# Interface mutations in an antibody Fv designed against Bacteroidota cytochrome c

Target, cytochrome c from Bacteroidota (possibly a single domain of it): MAFACGGRAENNKPVDSSPKFTQYYNQGEQLYQKYCSNCHQKDGAGLGRVYPPLNVSDYMDNHFNDVICLMRNGKKGELTVNNVNFHQPMPGIPALTDLEIAEIATYIYNTWSHQRGIVEVKEASMILNACPPSE

Starting Fv, with heavy (HC) and light (LC) chains each numbered sequentially: VH: QVQLVQSGAEVKKPGSSVKVSCKASGYTSTDYAANWVRQAPGQGLEWMGRIFPHSGNTDYNGKFKGRVTITADKSTSTAYMELSSLRSEDTAVYYCARNENYRGYILYWGQGTLVTVSS VL: DIVMTQTPLSLPVTPGEPASISCRSSKSAYRGGGIHLLYWYLQKPGQSPQLLIYQASTRASGVPDRFSGSGSGTDFTLKISRVEAEDVGVYYCAQSVEVPNTFGGGTKVEIK

Predicted starting complex, target first:
Amino acid sequence: MAFACGGRAENNKPVDSSPKFTQYYNQGEQLYQKYCSNCHQKDGAGLGRVYPPLNVSDYMDNHFNDVICLMRNGKKGELTVNNVNFHQPMPGIPALTDLEIAEIATYIYNTWSHQRGIVEVKEASMILNACPPSE
Amino acid sequence: QVQLVQSGAEVKKPGSSVKVSCKASGYTSTDYAANWVRQAPGQGLEWMGRIFPHSGNTDYNGKFKGRVTITADKSTSTAYMELSSLRSEDTAVYYCARNENYRGYILYWGQGTLVTVSS
Amino acid sequence: DIVMTQTPLSLPVTPGEPASISCRSSKSAYRGGGIHLLYWYLQKPGQSPQLLIYQASTRASGVPDRFSGSGSGTDFTLKISRVEAEDVGVYYCAQSVEVPNTFGGGTKVEIK
């Protein structure tokens, strides 16, 4: 029996209804690969009990504003995702602009199991201006 | 305990428009996508479009060629679907259908609204 | 548009026996990360649709374990291990991988 290569095609991107969504999504994917995928993996699956998954995540469902904030500020302390506790600190990425955070958020919230629609830069900026101080 | 309650049945003449409402209650958040799905008598389900209430962005089934407009009012937790230039083929039960979270599946369905288009 | 083809169109069953419904999509329902955006709904007579299976194989809350979903790519199956009288109705598969989202034509399950 020949195995197919591990090539489930990743070619089914969202067909969006606007050029702006496409722009944000495609830029978000590139930024995700650059800044996020080493820990969260290309498929968003995370790594065991060290790095939480993004591809199916109750935390992302329930804590949208916190997800926006932690991209810049990082996260220390305990985090529960899908009933699994994670203790590894997530570093913040202060070099990301508000637009880049909005683009990453558009990607992760519209890939795999999530379909939230676009995260616009104005929305991301409002959330980032209201983030609590990093613990 | 989440409920989606739609406006009542309507009888319309060809060429007119109909606007169906869908009020959500029992949600902890009203930002989740709202879909509209119709079912003609004896037929299957047909997706018409959706709105993401947080951004106001919409996706439409191109079959309707701009005859459908979906809106939401977050302050009243109500979504609306307006279908214009009605034809007899638009006679159907119209469902609102909403996600529970940001995942891409529908969990909650309204009771349906029968729209009858007849001359 | 992605065409969702269900077979059979009508499925008379004897209570206690298994049932199997096929759904084929004209384009892959795979989204990446092991996730297929493929769903199964049941519409009982006189009722609104209800979700049974999401992401090809995950049962929605409260759905009995006699229902199972499987498949990948373009080929998906819903199985009912032992059909009960309350399982009658029309079963629909659906995809949300692209706009417009589309449903299969339905499979009517009824007691013979």
């Amino acid at each position: 029996m020949a195995f197919a290569c591990g090539g489930r095609a990743e070619n089914n991107k969202p067909v969006d209804s606007s050029p702006k969504f496409t722009q944000y999504y495609n830029q978000g994917e590139q930024l995700y690969q650059k800044y996020c995928s080493n820990c969260h993996q290309k498929d968003g699956a995370g790594l065991g009990r060290v790095y939480p998954p993004l591809n199916v995540s109750d935390y992302m469902d329930n804590h949208f504003n916190d997800v926006i904030c932690l991209m810049r500020n990082g996260k220390k302390g305990e985090l529960t995702v899908n009933n699994v506790n994670f203790h590894q600190p997530m570093p913040g990425i202060p070099a990301l602009t508000d637009l880049e955070i909005a683009e990453i958020a558009t990607y992760i919230y519209n890939t795999w199991s999530h379909q939230r629609g676009i995260v616009e830069v104005k929305e991301a900026s409002m959330i980032l201006n209201a983030c609590p101080p990093s613990e | 305990q989440v409920q989606l309650v739609q406006s009542g049945a309507e009888v319309k003449k060809p060429g007119s428009s109909v606007k169906v409402s869908c009020k959500a209650s029992g949600y902890t958040s009203t930002d989740y996508a709202a879909n509209w799905v119709r079912q003609a008598p004896g037929q299957g389900l047909e997706w018409m479009g959706r709105i993401f209430p947080h951004s106001g962005n919409t996706d439409y089934n191109g079959k309707f060629k701009g005859r459908v407009t979906i809106t939401a009012d977050k302050s009243t937790s109500t979504a609306y679907m307006e279908l214009s230039s009605l034809r007899s083929e638009d006679t159907a039960v119209y469902y609102c259908a909403r996600n529970e979270n940001y995942r891409g599946y529908i969990l909650y369905w309204g009771q349906g609204t029968l729209v009858t288009v007849s001359s | 548009d992605i065409v969702m083809t269900q077979t059979p169109l009508s499925l008379p069953v004897t209570p206690g026996e298994p049932a199997s419904i096929s759904c084929r999509s004209s384009k892959s329902a795979y989204r990446g990360g092991g996730i297929h955006l493929l769903y199964w709904y049941l519409q009982k007579p006189g009722q609104s649709p209800q979700l049974l299976i999401y992401q090809a194989s995950t049962r929605a809350s409260g759905v009995p374990d006699r229902f199972s979903g499987s498949g990948s790519g373009t080929d998906f199956t819903l199985k009912i291990s032992r059909v009960e009288a309350e399982d009658v109705g029309v079963y629909y598969c659906a995809q949300s991988v692209e706009v417009p989202n589309t449903f299969g034509g339905g499979t009517k399950v009824e007691i013979k």

All structures and binding outcomes described here are computational predictions, not experimental measurements.

## Step 1: LC K27Q

LC K27Q, in CDR-L1, ranks about level with the starting design. The lysine has no persistent contact with the target, whereas the glutamine hydrogen-bonds to target K13. Neither this bond nor new contacts elsewhere with target N11, V15 and D16 bring a net predicted gain, so the starting design remains the parent.

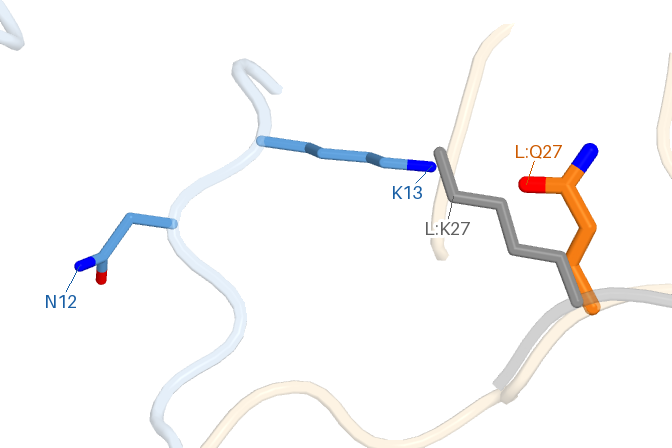
LC K27Q near target N12 and K13, with the old side chain in gray, the new one in orange and target residues in blue. These views use one predicted model apiece and draw its polar contacts as dashes; a bond that most other predictions lack is treated as absent in the text.

## Step 2: HC Y102N

HC Y102N, in CDR-H3, is predicted to improve binding, and the mutant becomes the parent. The tyrosine lies against target D61, F64, Y109 and R116. Asparagine gives up the contacts with D61 and F64, keeps the main-chain hydrogen bond with target Q115 and adds a hydrogen bond to R116.

Nearby, HC D31 gains a salt bridge with target R116, and HC H54 shifts its hydrogen bond to that residue's backbone. A compact amide may suit this site because it both engages the arginine and leaves room for other polar partners.

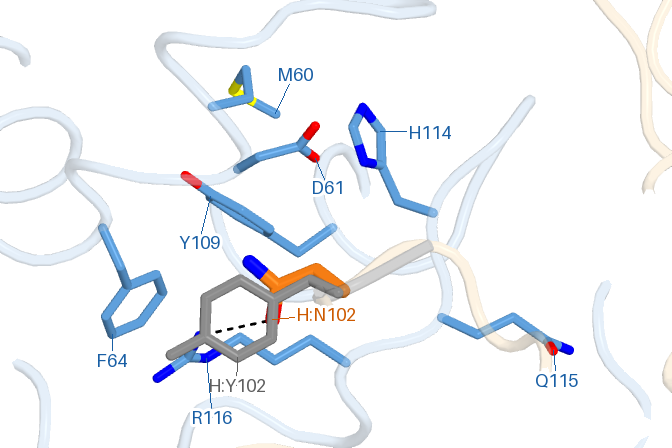
HC Y102N with target D61, F64, Y109, Q115 and R116.

## Step 3: HC N102I

HC N102I scores below the parent and is discarded. Isoleucine preserves the main-chain bond with target Q115 and touches target Y109, H114 and R116, but its hydrocarbon side chain cannot hydrogen-bond to R116. HC H54 also loses its bonds to target E123 and the R116 backbone. Nonpolar contact apparently does not compensate for these polar interactions.

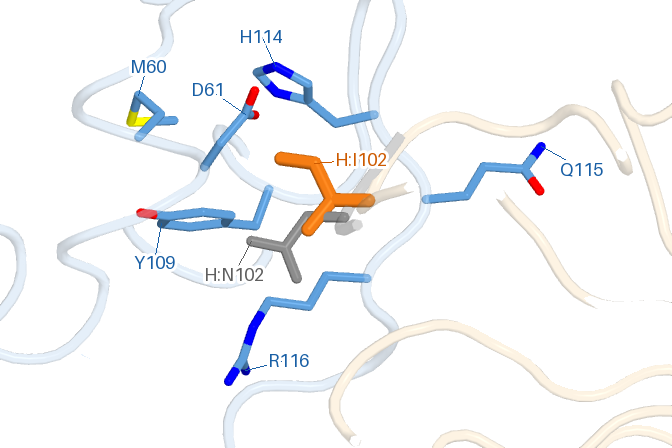
HC N102I with target Y109, H114, Q115 and R116.

## Step 4: LC E98A

The CDR-L3 mutation LC E98A leaves the ranking essentially unchanged, and the parent keeps its glutamate. Both side chains rest against target V15, which suggests that this contact needs neither the length nor the charge of glutamate.

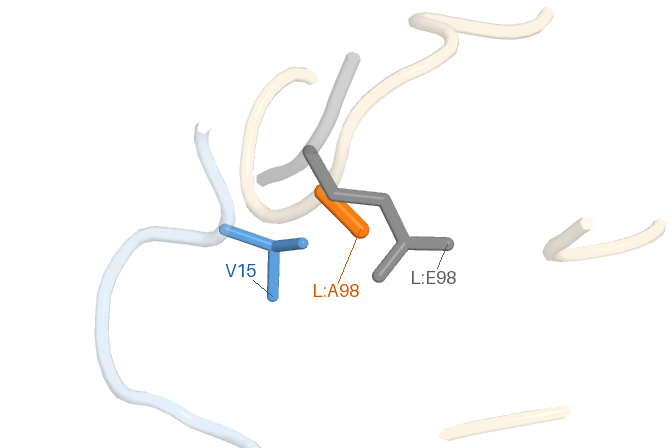
LC E98A beside target V15.

## Step 5: HC N102L

HC N102L underperforms the parent in silico, so asparagine stays. Leucine reaches target F64 and retains the contacts with Y109, Q115 and R116, except for the hydrogen bond to R116. HC H54 rearranges and again loses its bond to target E123. Tyrosine, isoleucine and leucine all rank below asparagine and all lack its bond to target R116, suggesting that polar pairing matters more here than hydrophobic bulk.

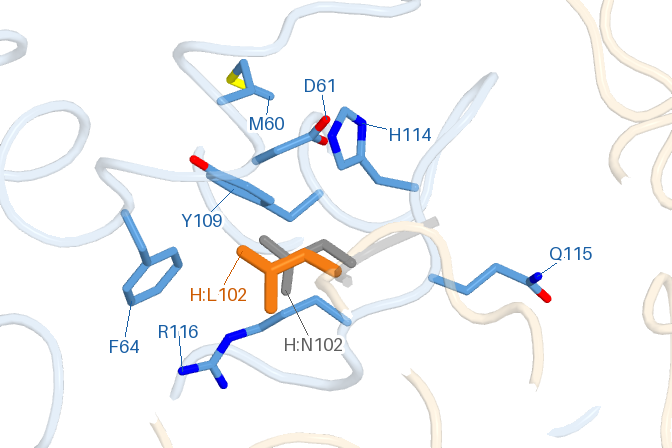
HC N102L with target F64, Y109, Q115 and R116.

## Step 6: LC Y30S

LC Y30S, in CDR-L1, is computed to be neutral and is not adopted. The tyrosine's backbone hydrogen-bonds to target N12, while serine makes no lasting contact. Neighboring loop residues lose contacts with target N12, P14 and N55, but the HC gains others with target M60, D61 and Q115. These shifts may offset each other, and the aromatic ring appears dispensable.

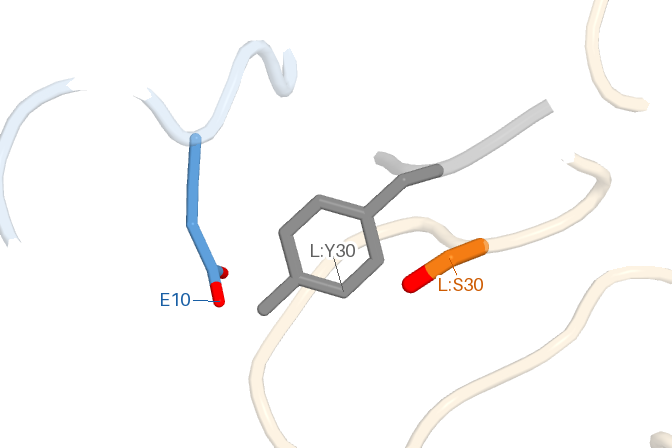
LC Y30S near target E10.

## Step 7: HC F52Y

With HC F52Y, in CDR-H2, the design scores on a par with the parent, which is retained. Either ring lies against target R116 and G117, and the added hydroxyl makes no new interaction with the target.

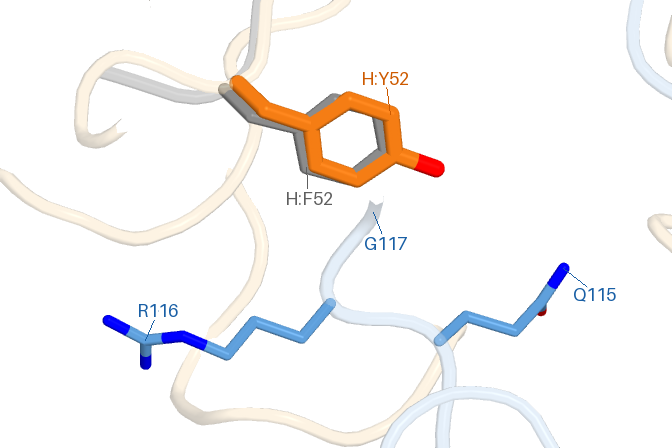
HC F52Y with target Q115, R116 and G117.

## Step 8: HC F52N

HC F52N is predicted to impair binding and is dropped. Asparagine replaces the ring's packing against target R116 and G117 with a hydrogen bond to the R116 backbone, while HC H54 loses its own bond to that backbone. Glycine leaves the main chain accessible to a flat ring, which may explain why phenylalanine and tyrosine both fit here and a small amide does less well.

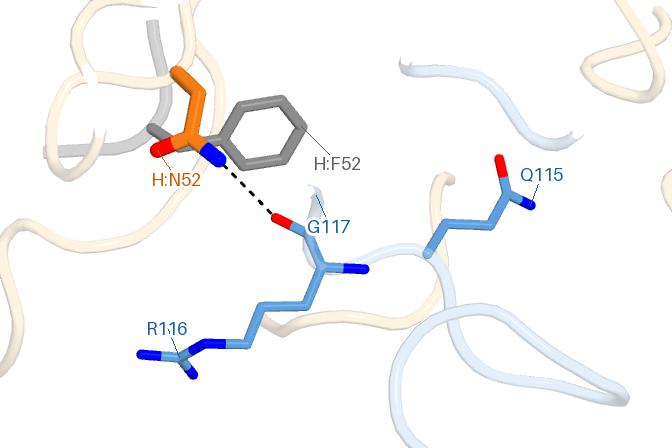
HC F52N with target Q115, R116 and G117.

## Step 9: HC N101K, HC G104P and LC G33S

Together, HC N101K and HC G104P in CDR-H3 and LC G33S in CDR-L1 rank far higher than the parent, and all are carried forward. HC N101 only grazes target D61, whereas lysine packs against this acidic residue and brings a complementary charge. Proline turns the marginal contact of HC G104 with target Q115 into packing and may also stiffen the loop. At LC position 33, a backbone hydrogen bond to target N55 gives way to a bond from serine to the backbone of target D43.

Elsewhere, HC R50 and F52 engage target Q115, and HC N102 bonds to the target D61 backbone while losing its packing against R116. A closer fit around D61 and Q115 is a plausible cause of the gain, but the individual contributions of the mutations cannot be separated.

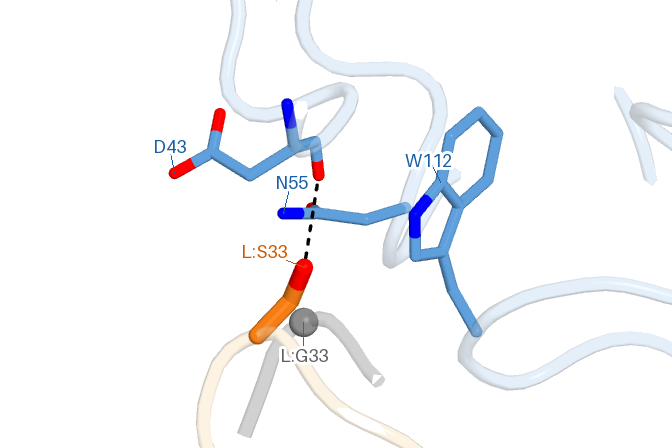
LC G33S with target D43, N55 and W112.

## Step 10: HC R103G

The CDR-H3 mutation HC R103G is computed to be strongly unfavorable and is rejected. Arginine packs against target D61 and forms a salt bridge with it, whereas glycine merely brushes target S113 and Q115. HC E100 also ends up close to target D61, placing like charges together. The penalty probably reflects this exchange of attraction for repulsion, perhaps with added loop flexibility.

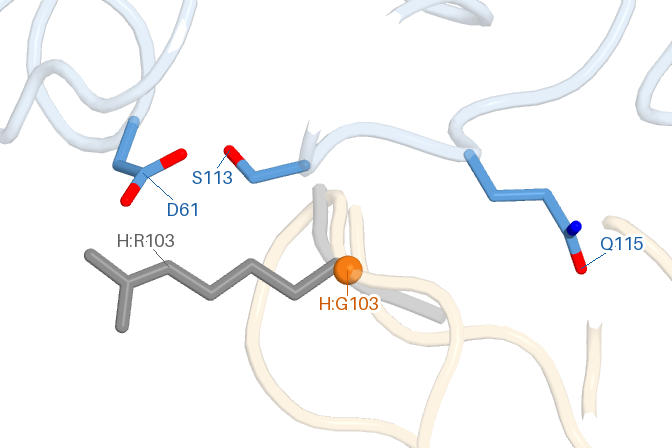
HC R103G with target D61, S113 and Q115.

## Step 11: LC R31Y

LC R31Y, in CDR-L1, scores far below the parent, so arginine is kept. The arginine hydrogen-bonds to the backbone of target N110 and W112 and lies against W112. A tyrosine is unlikely to reproduce the reach and bonding geometry of arginine, but the mutant cannot be placed reliably, so its contacts offer no firm explanation.

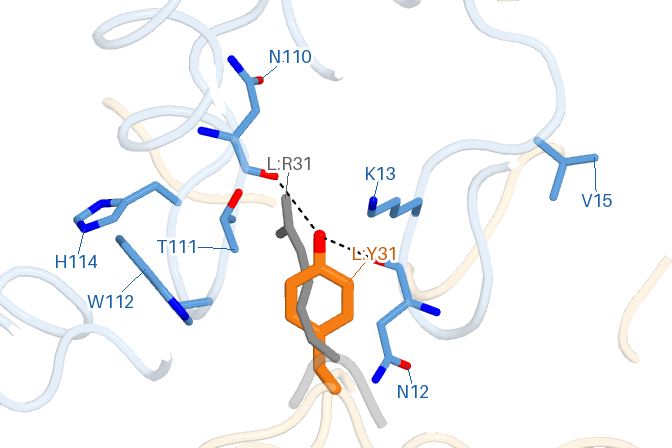
LC R31Y with target N12, N110, T111 and W112.

## Step 12: HC Y32R

HC Y32R, in CDR-H1, outperforms the parent in silico and is carried forward. Neither residue contacts the target consistently. Elsewhere, LC R31 loses its bond to the target W112 backbone, and LC E98 replaces HC D59 as the acidic residue close to target D16. These contacts do not explain the gain, although an indirect effect on loop shape or overall charge is possible.

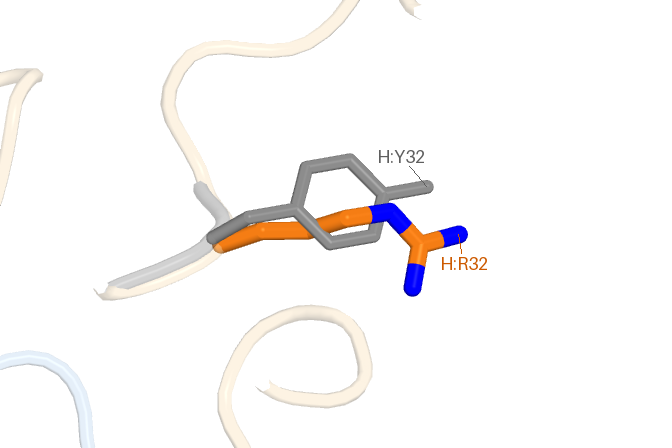
HC Y32R, with no target residue near enough to be drawn.

## Step 13: LC V99I

LC V99I, in CDR-L3, makes no appreciable difference to predicted binding and is not retained. Valine scarcely reaches target D16, while the larger isoleucine packs against it, and LC E98 is no longer close to that aspartate. Extra hydrocarbon beside a charged residue may simply offer little.

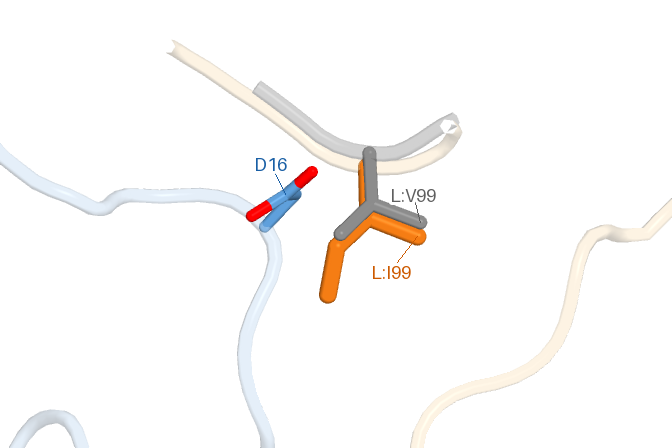
LC V99I beside target D16.

## Step 14: HC F52Y

Repeated on the current parent, HC F52Y again ranks about the same, and phenylalanine stays. Both rings cover target Q115, R116 and G117. Tyrosine now hydrogen-bonds to Q115, but HC R50 loses its bond to the same residue, so the mutation seems only to swap partners.

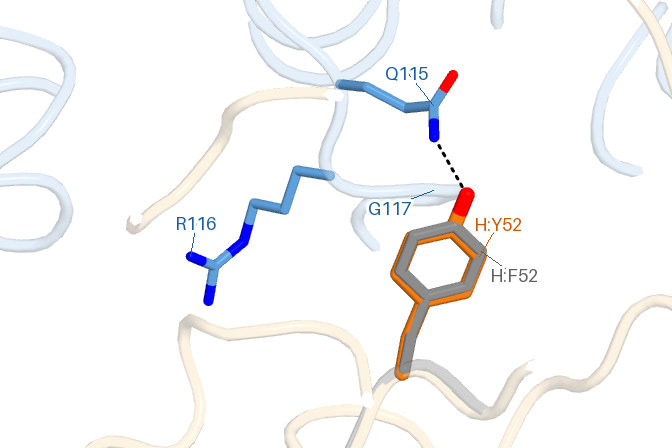
HC F52Y alongside target Q115, R116 and G117.

## Final design and interface preferences

The best design is the parent established in step 12, which ranks far above the starting Fv. It carries HC Y32R, N101K, Y102N and G104P, together with LC G33S.

Final sequence: VH: QVQLVQSGAEVKKPGSSVKVSCKASGYTSTDRAANWVRQAPGQGLEWMGRIFPHSGNTDYNGKFKGRVTITADKSTSTAYMELSSLRSEDTAVYYCARNEKNRPYILYWGQGTLVTVSS VL: DIVMTQTPLSLPVTPGEPASISCRSSKSAYRGSGIHLLYWYLQKPGQSPQLLIYQASTRASGVPDRFSGSGSGTDFTLKISRVEAEDVGVYYCAQSVEVPNTFGGGTKVEIK

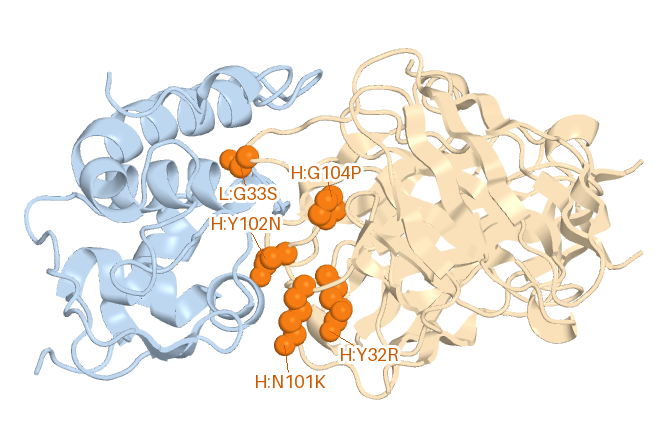
The final complex, with the target in pale blue, the binder in pale orange and side chains that differ from the start as orange spheres.

The confidently modelled interface centers on target D61 and the segment from Y109 to G117. The predictions favor arginine at HC 103 to pair with target D61, and arginine at LC 31 to engage target W112 and the N110 backbone. They also favor a small polar amide at HC 102 to bond with target R116, and an aromatic ring at HC 52 to cover target Q115 through G117. HC D31, R50 and H54 add polar contacts to this segment, although they are not varied here.

HC K101, HC P104 and LC S33 are favored as a set, and HC R32 is favored without a stable contact. LC positions 27, 30, 98 and 99 tolerate the substitutions tried, so an added contact alone is no sign of better predicted binding. The predictions argue against bulky or hydrophobic residues at HC 102, against trading the HC 52 ring for a small polar side chain, and against giving up the arginine at HC 103 or LC 31.